# Designing a nanobody against a Pseudonocardia ABATE domain-containing protein

Target, an ABATE domain-containing protein from Pseudonocardia, or possibly one domain of it: MRYELGSGNVALDLAGTVSHRHAEDRHDRLPDPAALAAWTVRTGLVDQAPPADAAGLAATTELREAVYRLARATLEGRTGETGDRELVNRVAALPPVRIRLLGGGGLAREGDLTAVRATVAIAAIELLGGPDVARLKACGAHPCSRLYVDRSRRGDRRWCDMSGCGNRAKAAAYRRRKAAAETGRAVGA

Starting nanobody, numbered sequentially along its chain: QVQLQESGGGLVQAGGSLRLSCAASGRTFSDAIMGWFRQAPGKEREFVATILPNAGRTYYTDSVKGRFTISRDNAKNTVYLQMNSLKPDDTAVYYCAAADGTEGWLTEESIYDYWGQGTQVTVSS

Here is the predicted structure of the unmutated complex.
Amino acid sequence: MRYELGSGNVALDLAGTVSHRHAEDRHDRLPDPAALAAWTVRTGLVDQAPPADAAGLAATTELREAVYRLARATLEGRTGETGDRELVNRVAALPPVRIRLLGGGGLAREGDLTAVRATVAIAAIELLGGPDVARLKACGAHPCSRLYVDRSRRGDRRWCDMSGCGNRAKAAAYRRRKAAAETGRAVGA
Amino acid sequence: QVQLQESGGGLVQAGGSLRLSCAASGRTFSDAIMGWFRQAPGKEREFVATILPNAGRTYYTDSVKGRFTISRDNAKNTVYLQMNSLKPDDTAVYYCAAADGTEGWLTEESIYDYWGQGTQVTVSS
């Protein structure tokens, strides 16, 4: 799994499973347990999809929202809610996804949804309590609500994904310039 | 028994620099939010800067951004405020403060449980 084009932290990837959180077209990409199971493989947390049920989904979305609120509090210059911090700490204390070095090289990742949540909570703590918290940003492209870690050399990244939100912002700017030029040409003719 | 002690204040000419220190004793503050506030004569105490545990993220009031830098050294249980390009309007008593996780805004005095006695900074024109 490469995180170069993602958020830079798997806890923020989980928070990013709700698109456009504050807009009319808000969309939860984890609507059911099957979607959650697929997500755990797509992110590289585990090699094979674990069993998933409604209770596992509810617990995972509860953690997701706590992580999002804690990250937002940091961005906004507020302390996080005690309940959210305690939830993340409790989940992080559970056994995480097990990793093994394979005899021929490479690694294996094995765990159930509880281990997935523990692994995500540990990643959240390492981000929010560690030095990378200085690089935590919100995407500058409306209506995107994604949070990301800016690991660019100059610390000046503005969008969660240059190939997505960055390109959309640049394309909109190009269309505005083209429309203005066409209006100007029509007037001058 | 818990004490925050500021030092490094004094008289400086406009354009000059000072470095304030706040040494903590009676407990470690490596897990605490640490900050600086200031009070000019006849004014209410105002937020200057705060730093999260583990020196990860800092916050500044607008009037000091780019001129002041907050930092911490957890091994010495100490927080610093480097003040550059000082102006007469920076004249104030500067207070060190610490918070243990009271919910609220980092700019509000009410979240800070521990306070130092203050150190005077005077910037002459």

All structures and binding effects described here come from computation, and none has been measured.

## The binder loops around target G77

What happens when the binder's CDR3 takes the change L106→F?

Predicted binding is greatly reduced. L106 rests against target G77 and shares a backbone hydrogen bond with it, whereas the variant has no reliable bound structure. The larger, stiffer ring may be hard to fit in this sequence context. The starting design remains the running best.

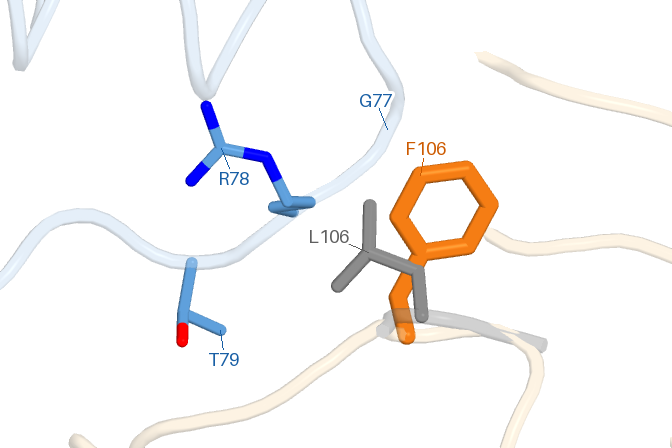
L106→F is overlaid on the earlier pose beside target G77, R78 and T79, with the old side chain gray, the new one orange and target residues blue. Only one of the repeated predictions is pictured each time, with dashes for its possible hydrogen bonds; the discussion ignores those that don't recur across predictions.

How does the binder fare with Y59→K in CDR2?

It underperforms by a wide margin in silico, and the change is dropped. Y59 hydrogen-bonds to the backbone of target T74 and lies against G77, but the lysine variant cannot be placed with confidence. Glycine leaves its backbone exposed, which probably suits a flat ring better than a flexible, charged chain.

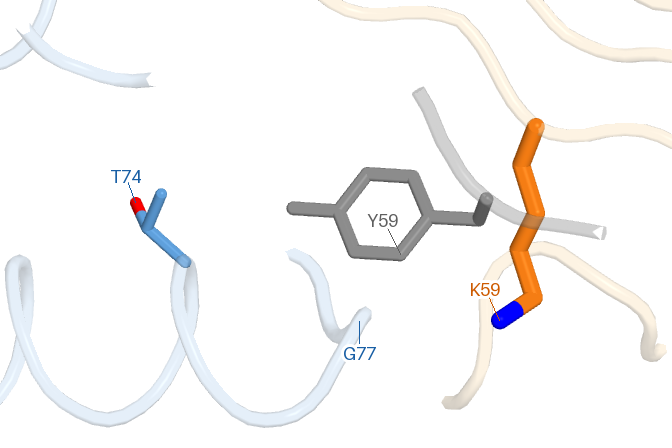
Y59→K is shown with target T74 and G77.

What follows from combining Y59→T with E103→G, G104→D and L106→M in CDR3?

The set is predicted to destabilize the complex severely and is discarded. Beyond the contacts of Y59 and L106, it disturbs binder E103, which touches target E81 and hydrogen-bonds to T82, and binder G104, whose backbone bonds to target T79. Aspartate could crowd that close backbone approach, but no dependable structure emerges and no single change can be blamed.

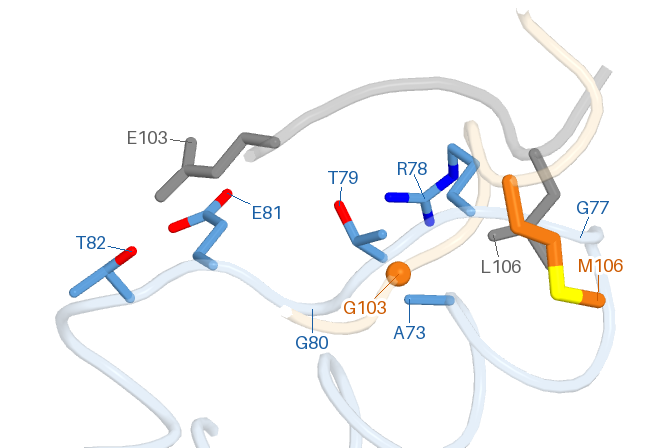
E103→G and L106→M are laid onto the earlier pose along target G77 to T82.

What does Y59→D do on its own?

The binder is far less likely to bind, by the model, so Y59 stays. The variant's position on the target is unresolved. Aspartate is probably too short to reach the backbone of target T74, and it has no ring to cover G77.

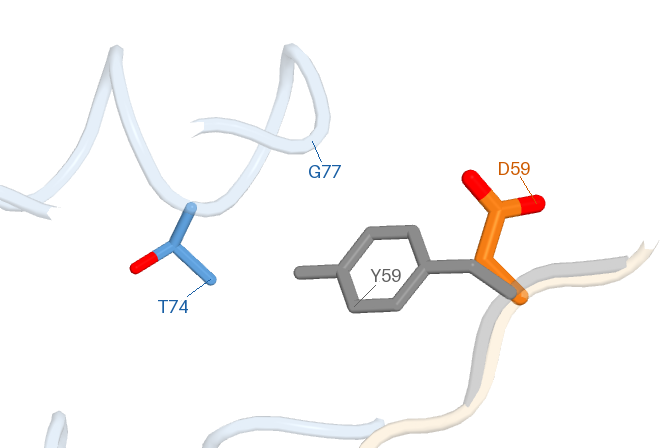
Y59→D is superimposed on the earlier pose near target T74 and G77.

How do G56→A in CDR2 and T102→G, L106→F and E109→P in CDR3 perform together?

Predicted binding is improved, and this variant becomes the running best. F106 keeps the backbone bond to target G77 and extends its packing across G77, R78 and T79. Binder position 56 trades a backbone bond with target A134 for nonpolar contact with P131. Position 102 still only grazes target T79, and position 109 has no lasting contact before or after.

Elsewhere, binder N54 gains a hydrogen bond to the backbone of target G130, while binder R57 and E103 lose their packing against target L75 and E81, respectively. Since L106→F fares so poorly alone, its companions presumably help accommodate the ring, perhaps through the effects of glycine and proline on loop shape. Their separate contributions are unknown.

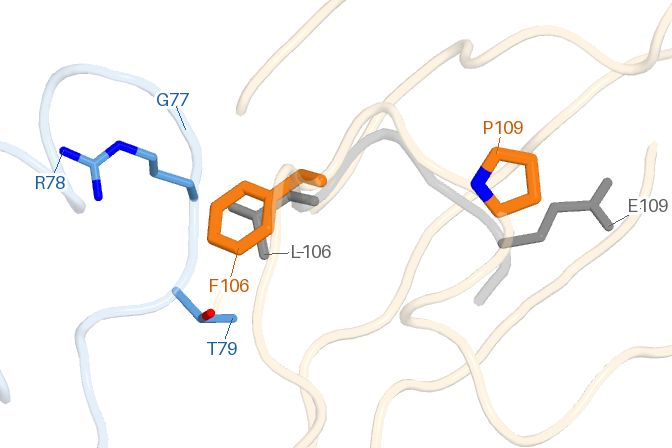
L106→F and E109→P are shown with target G77, R78 and T79.

## Contacts near target P131 and T82

What is the effect of R57→F, Y59→N, G104→S and F106→S?

The modelled interaction gets much weaker, and none of the changes is kept. Binder R57 hydrogen-bonds to the backbones of target V133 and L136, which a phenylalanine side chain cannot do. The other changes remove the rings around target G77 and add a side chain beside T79. With no trustworthy bound structure, any of these could be responsible.

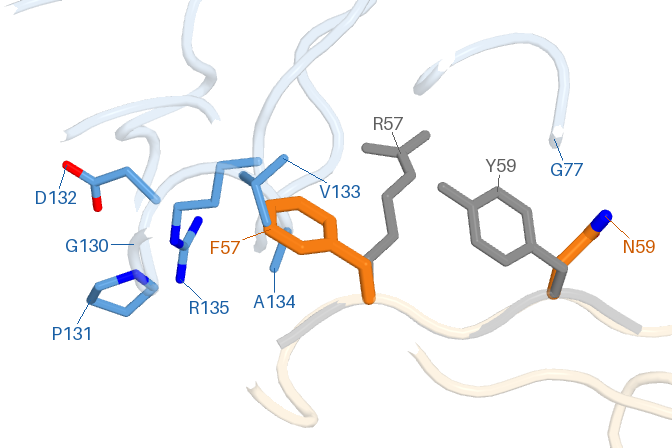
R57→F and Y59→N are overlaid on the earlier pose with target G77 and G130 to R135.

How does A56→S compare with the running best?

Predicted binding is essentially unchanged, and A56 stays. Serine sits against target P131 just as alanine does, suggesting that either small side chain fits and the hydroxyl adds little.

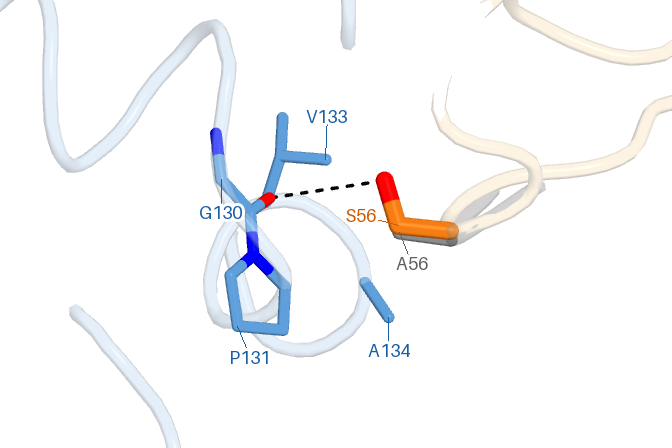
A56→S appears beside target G130, P131, V133 and A134.

What comes of I33→L in CDR1 together with Y59→T, G102→S and E103→L?

The variant underperforms badly in silico and is set aside. Binder I33 and G102 only brush target T79, whereas binder Y59 and E103 hydrogen-bond to target T74 and T82. Leucine would remove the like-charge pairing of E103 with target E81, but also its side chain's ability to hydrogen-bond. The variant has no reliable placement, and the loss of Y59 might be enough to explain that.

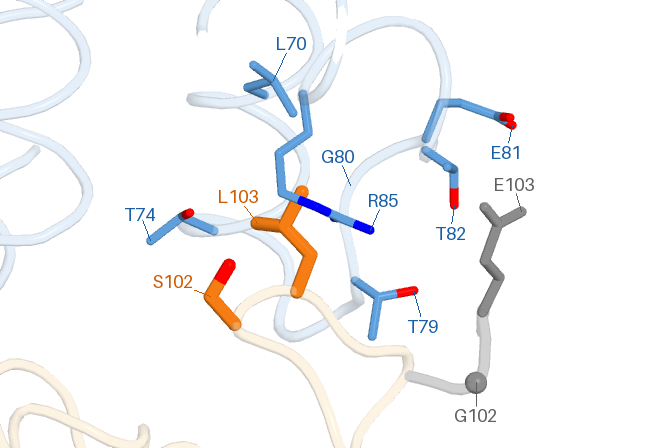
E103→L and G102→S are laid onto the earlier pose near target T79 to T82 and R85.

What about L52→I in CDR2 paired with E103→V?

Predicted binding is sharply reduced, so the running best stands. Binder L52 lightly touches target V133, and binder E103 bonds to the backbone and side chain of target T82. No convincing complex is found for the variant. Valine's lack of a polar group is a plausible cause, though the different branching of isoleucine may also matter.

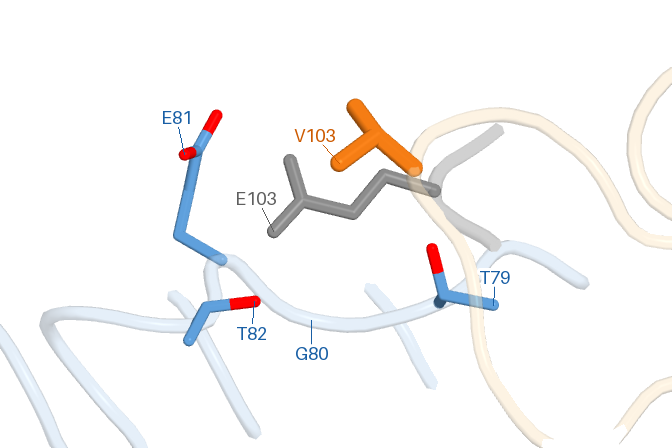
E103→V is superimposed on the earlier pose beside target T79, G80, E81 and T82.

## CDR3 and the neighbouring CDR2 contacts

What does D100→T in CDR3 do?

It is predicted to stabilize the complex and joins the running best. Neither residue makes steady contact with the target, so the contacts do not explain the gain. Removing a negative charge or altering the loop's preferred shape could act indirectly.

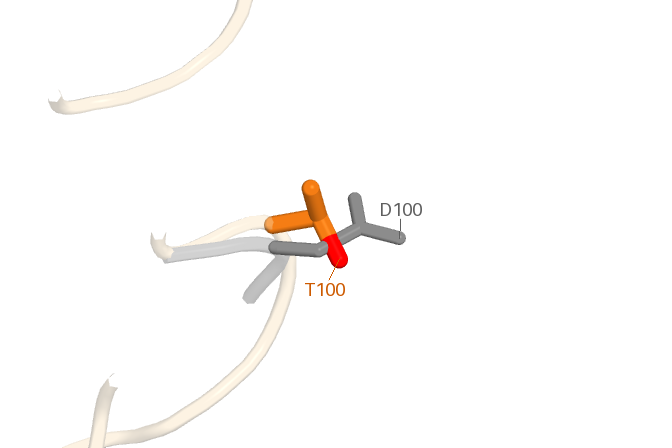
D100→T is shown with no target residue close enough to draw.

How does the binder respond to A56→S, R57→V, E103→H and W105→N?

By the model, it is much less likely to bind, and the set is rejected. Binder W105 lies against target E76 and R78, offering a broad surface that asparagine lacks. The hydrogen bonds of binder R57 and E103 are also at risk, though the variant's bound structure is too uncertain to inspect. A56→S is tolerated alone in an earlier variant, so suspicion falls on the other changes.

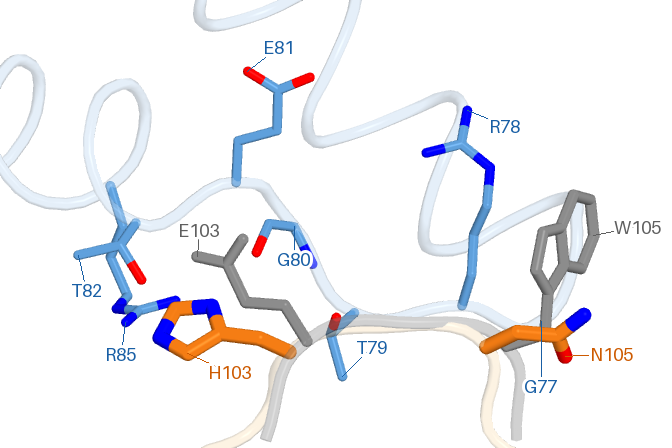
E103→H and W105→N are overlaid on the earlier pose along target G77 to T82 and R85.

What results from R57→P, Y59→R, F106→Y and I111→D?

The modelled interaction gets far weaker, and nothing carries forward. Proline cannot reproduce the bonds from binder R57 to target V133 and L136, and it restricts the backbone. Both rings at target G77 are also replaced, while binder I111, which skims target T79, gives way to a charged residue. The variant finds no clear pose, and these effects cannot be separated.

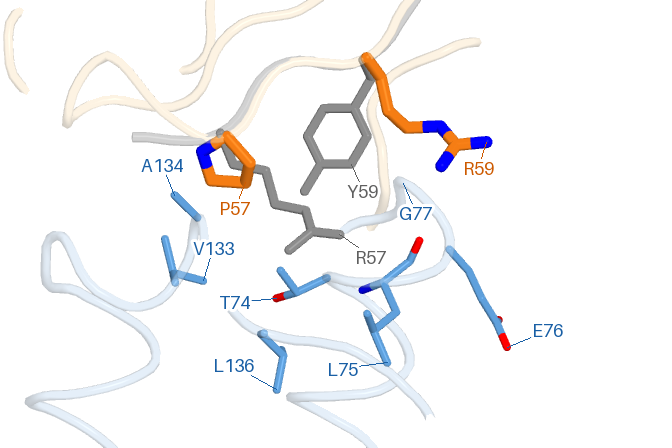
Y59→R and R57→P are laid onto the earlier pose with target T74 to G77, V133, A134 and L136.

How do W105→Y and F106→L fare as a pair?

They underperform in silico, so W105 and F106 remain. Y105 keeps contact with target R78 but loses E76. L106 retains its backbone bond and its packing at target G77 and R78 but no longer covers T79. Binder R57 gains contact with target T74, apparently too little to compensate. The smaller side chains probably bury less surface, although neither change is isolated here.

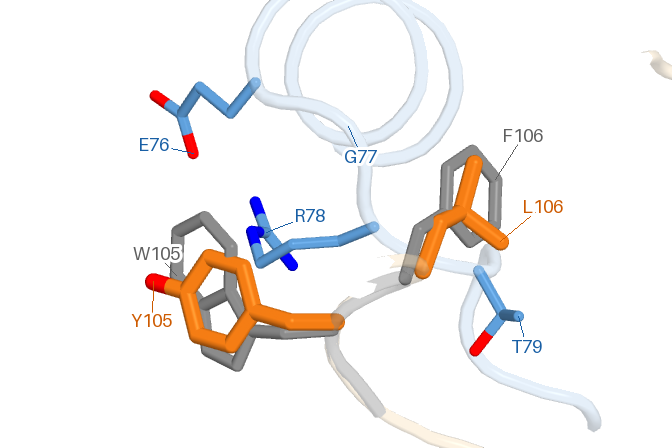
F106→L and W105→Y are shown against target E76, G77, R78 and T79.

## CDR2 and the rim of the interface

What happens with A55→G in CDR2 and A99→L in CDR3?

The variant outperforms the running best in silico and replaces it. Position 55 has no steady target contact either way, while the longer L99 just reaches target T79. Binder L52 now settles against target V133, a good nonpolar match. Glycine may let CDR2 adjust, but either change could account for the gain.

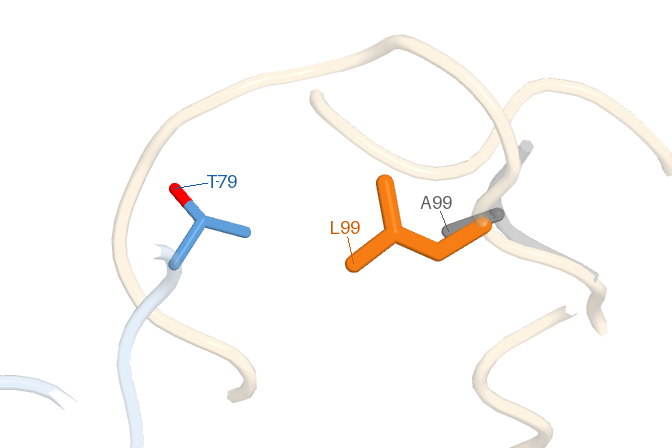
A99→L is shown near target T79.

What is the effect of A56→I?

It is predicted to destabilize the complex, and A56 is retained. Isoleucine touches target V133 and A134 as well as P131. However, binder L52 loses its packing on target V133, and binder N54 and E103 lose their bonds to the backbones of target G130 and T82. The branched side chain seems to gain its contacts by displacing others.

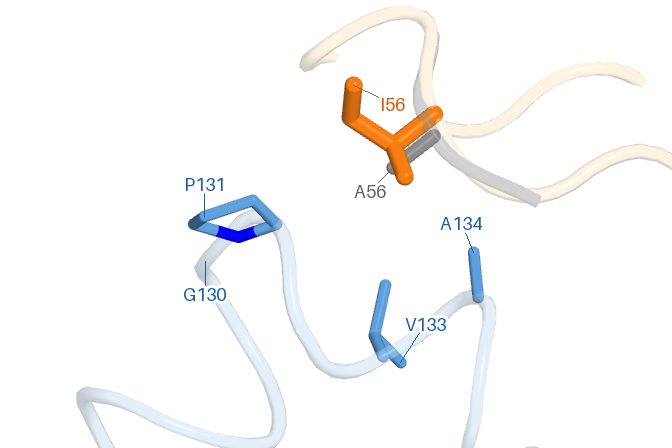
A56→I appears among target G130, P131, V133 and A134.

How does T58→A in CDR2 compare?

Predicted binding is about the same, and T58 stays. Although it lies between binder R57 and Y59, position 58 makes no persistent contact with the target as either residue.

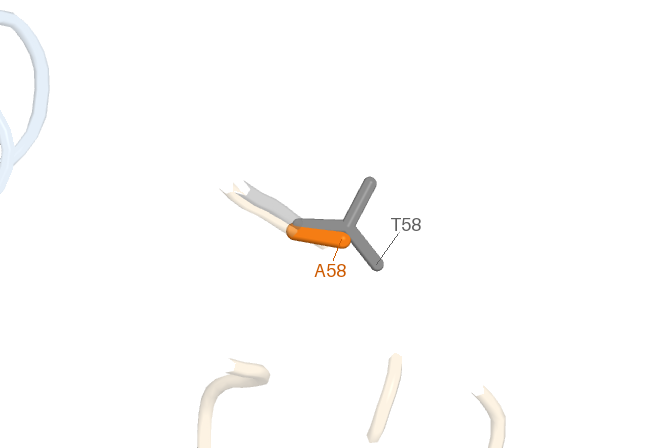
T58→A is shown with no target residue within drawing range.

What do T28→S in CDR1 and S110→G in CDR3 do together?

The modelled interaction hardly shifts, and the pair is not adopted. Neither position engages the target steadily before or after, which may explain the tolerance.

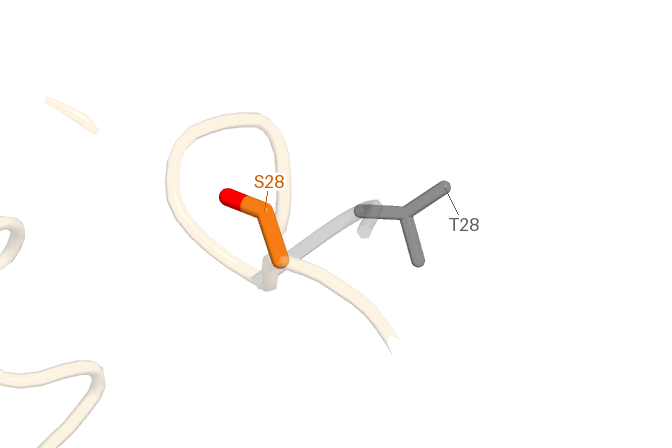
T28→S is shown without any nearby target residue.

What follows from T107→S in CDR3?

The variant performs about level with the running best in silico, so T107 is kept. Unlike its neighbour F106, this binder position has no stable target contact with either side chain, and the methyl group appears dispensable.

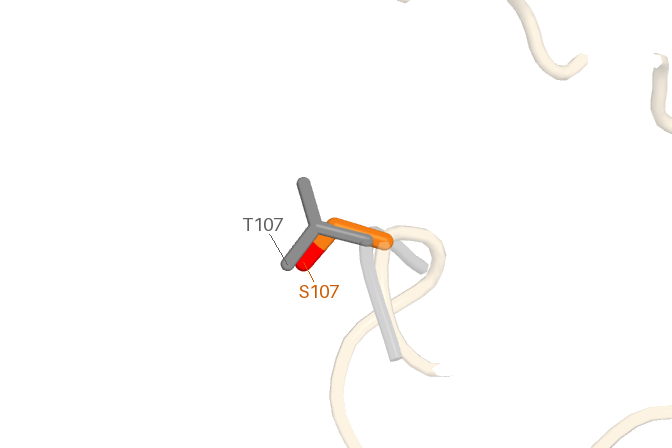
T107→S is shown with no target residue near enough to include.

## The whole interface

The overall best design carries A55→G, G56→A, A99→L, D100→T, T102→G, L106→F and E109→P. It far outperforms the starting nanobody in silico, and its interface is predicted with confidence.

Final sequence: QVQLQESGGGLVQAGGSLRLSCAASGRTFSDAIMGWFRQAPGKEREFVATILPNGARTYYTDSVKGRFTISRDNAKNTVYLQMNSLKPDDTAVYYCAALTGGEGWFTEPSIYDYWGQGTQVTVSS

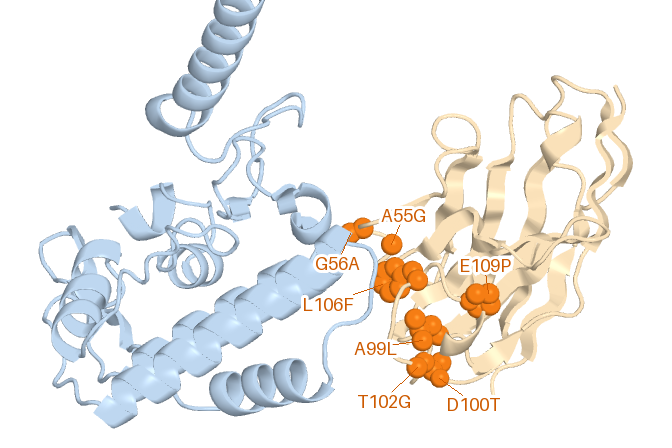
The final complex is shown with the target pale blue, the binder pale orange and the side chains that differ from the start as orange spheres.

The predictions favor a binder that hydrogen-bonds to the target's exposed backbone and covers the stretch from E76 to T79 with aromatic side chains. In CDR3, that means a hydrogen-bonding E103 at target T82, a compact G104 at T79, a broad W105 over E76 and R78, and F106 across G77 to T79. F106 is favored only in the company of other changes, and the evidence for positions 103 to 105 comes from contacts and combined changes.

In CDR2, the model prefers the ring and hydroxyl of Y59 at target G77 and T74. Polar N54 and R57 supply hydrogen bonds to the target backbone at G129 and G130 and at V133 and L136. Nonpolar L52 meets target V133, and position 56 suits a small alanine or serine beside target P131. Outside the direct contacts, threonine is favored over aspartate at binder position 100, while the modest changes at 28, 58, 107 and 110 make little difference.

On the binder, the predictions argue against a charged replacement for Y59, a bulky branched residue at 56, shrinking 105 and 106 together, and replacing several hydrogen-bonding residues at once.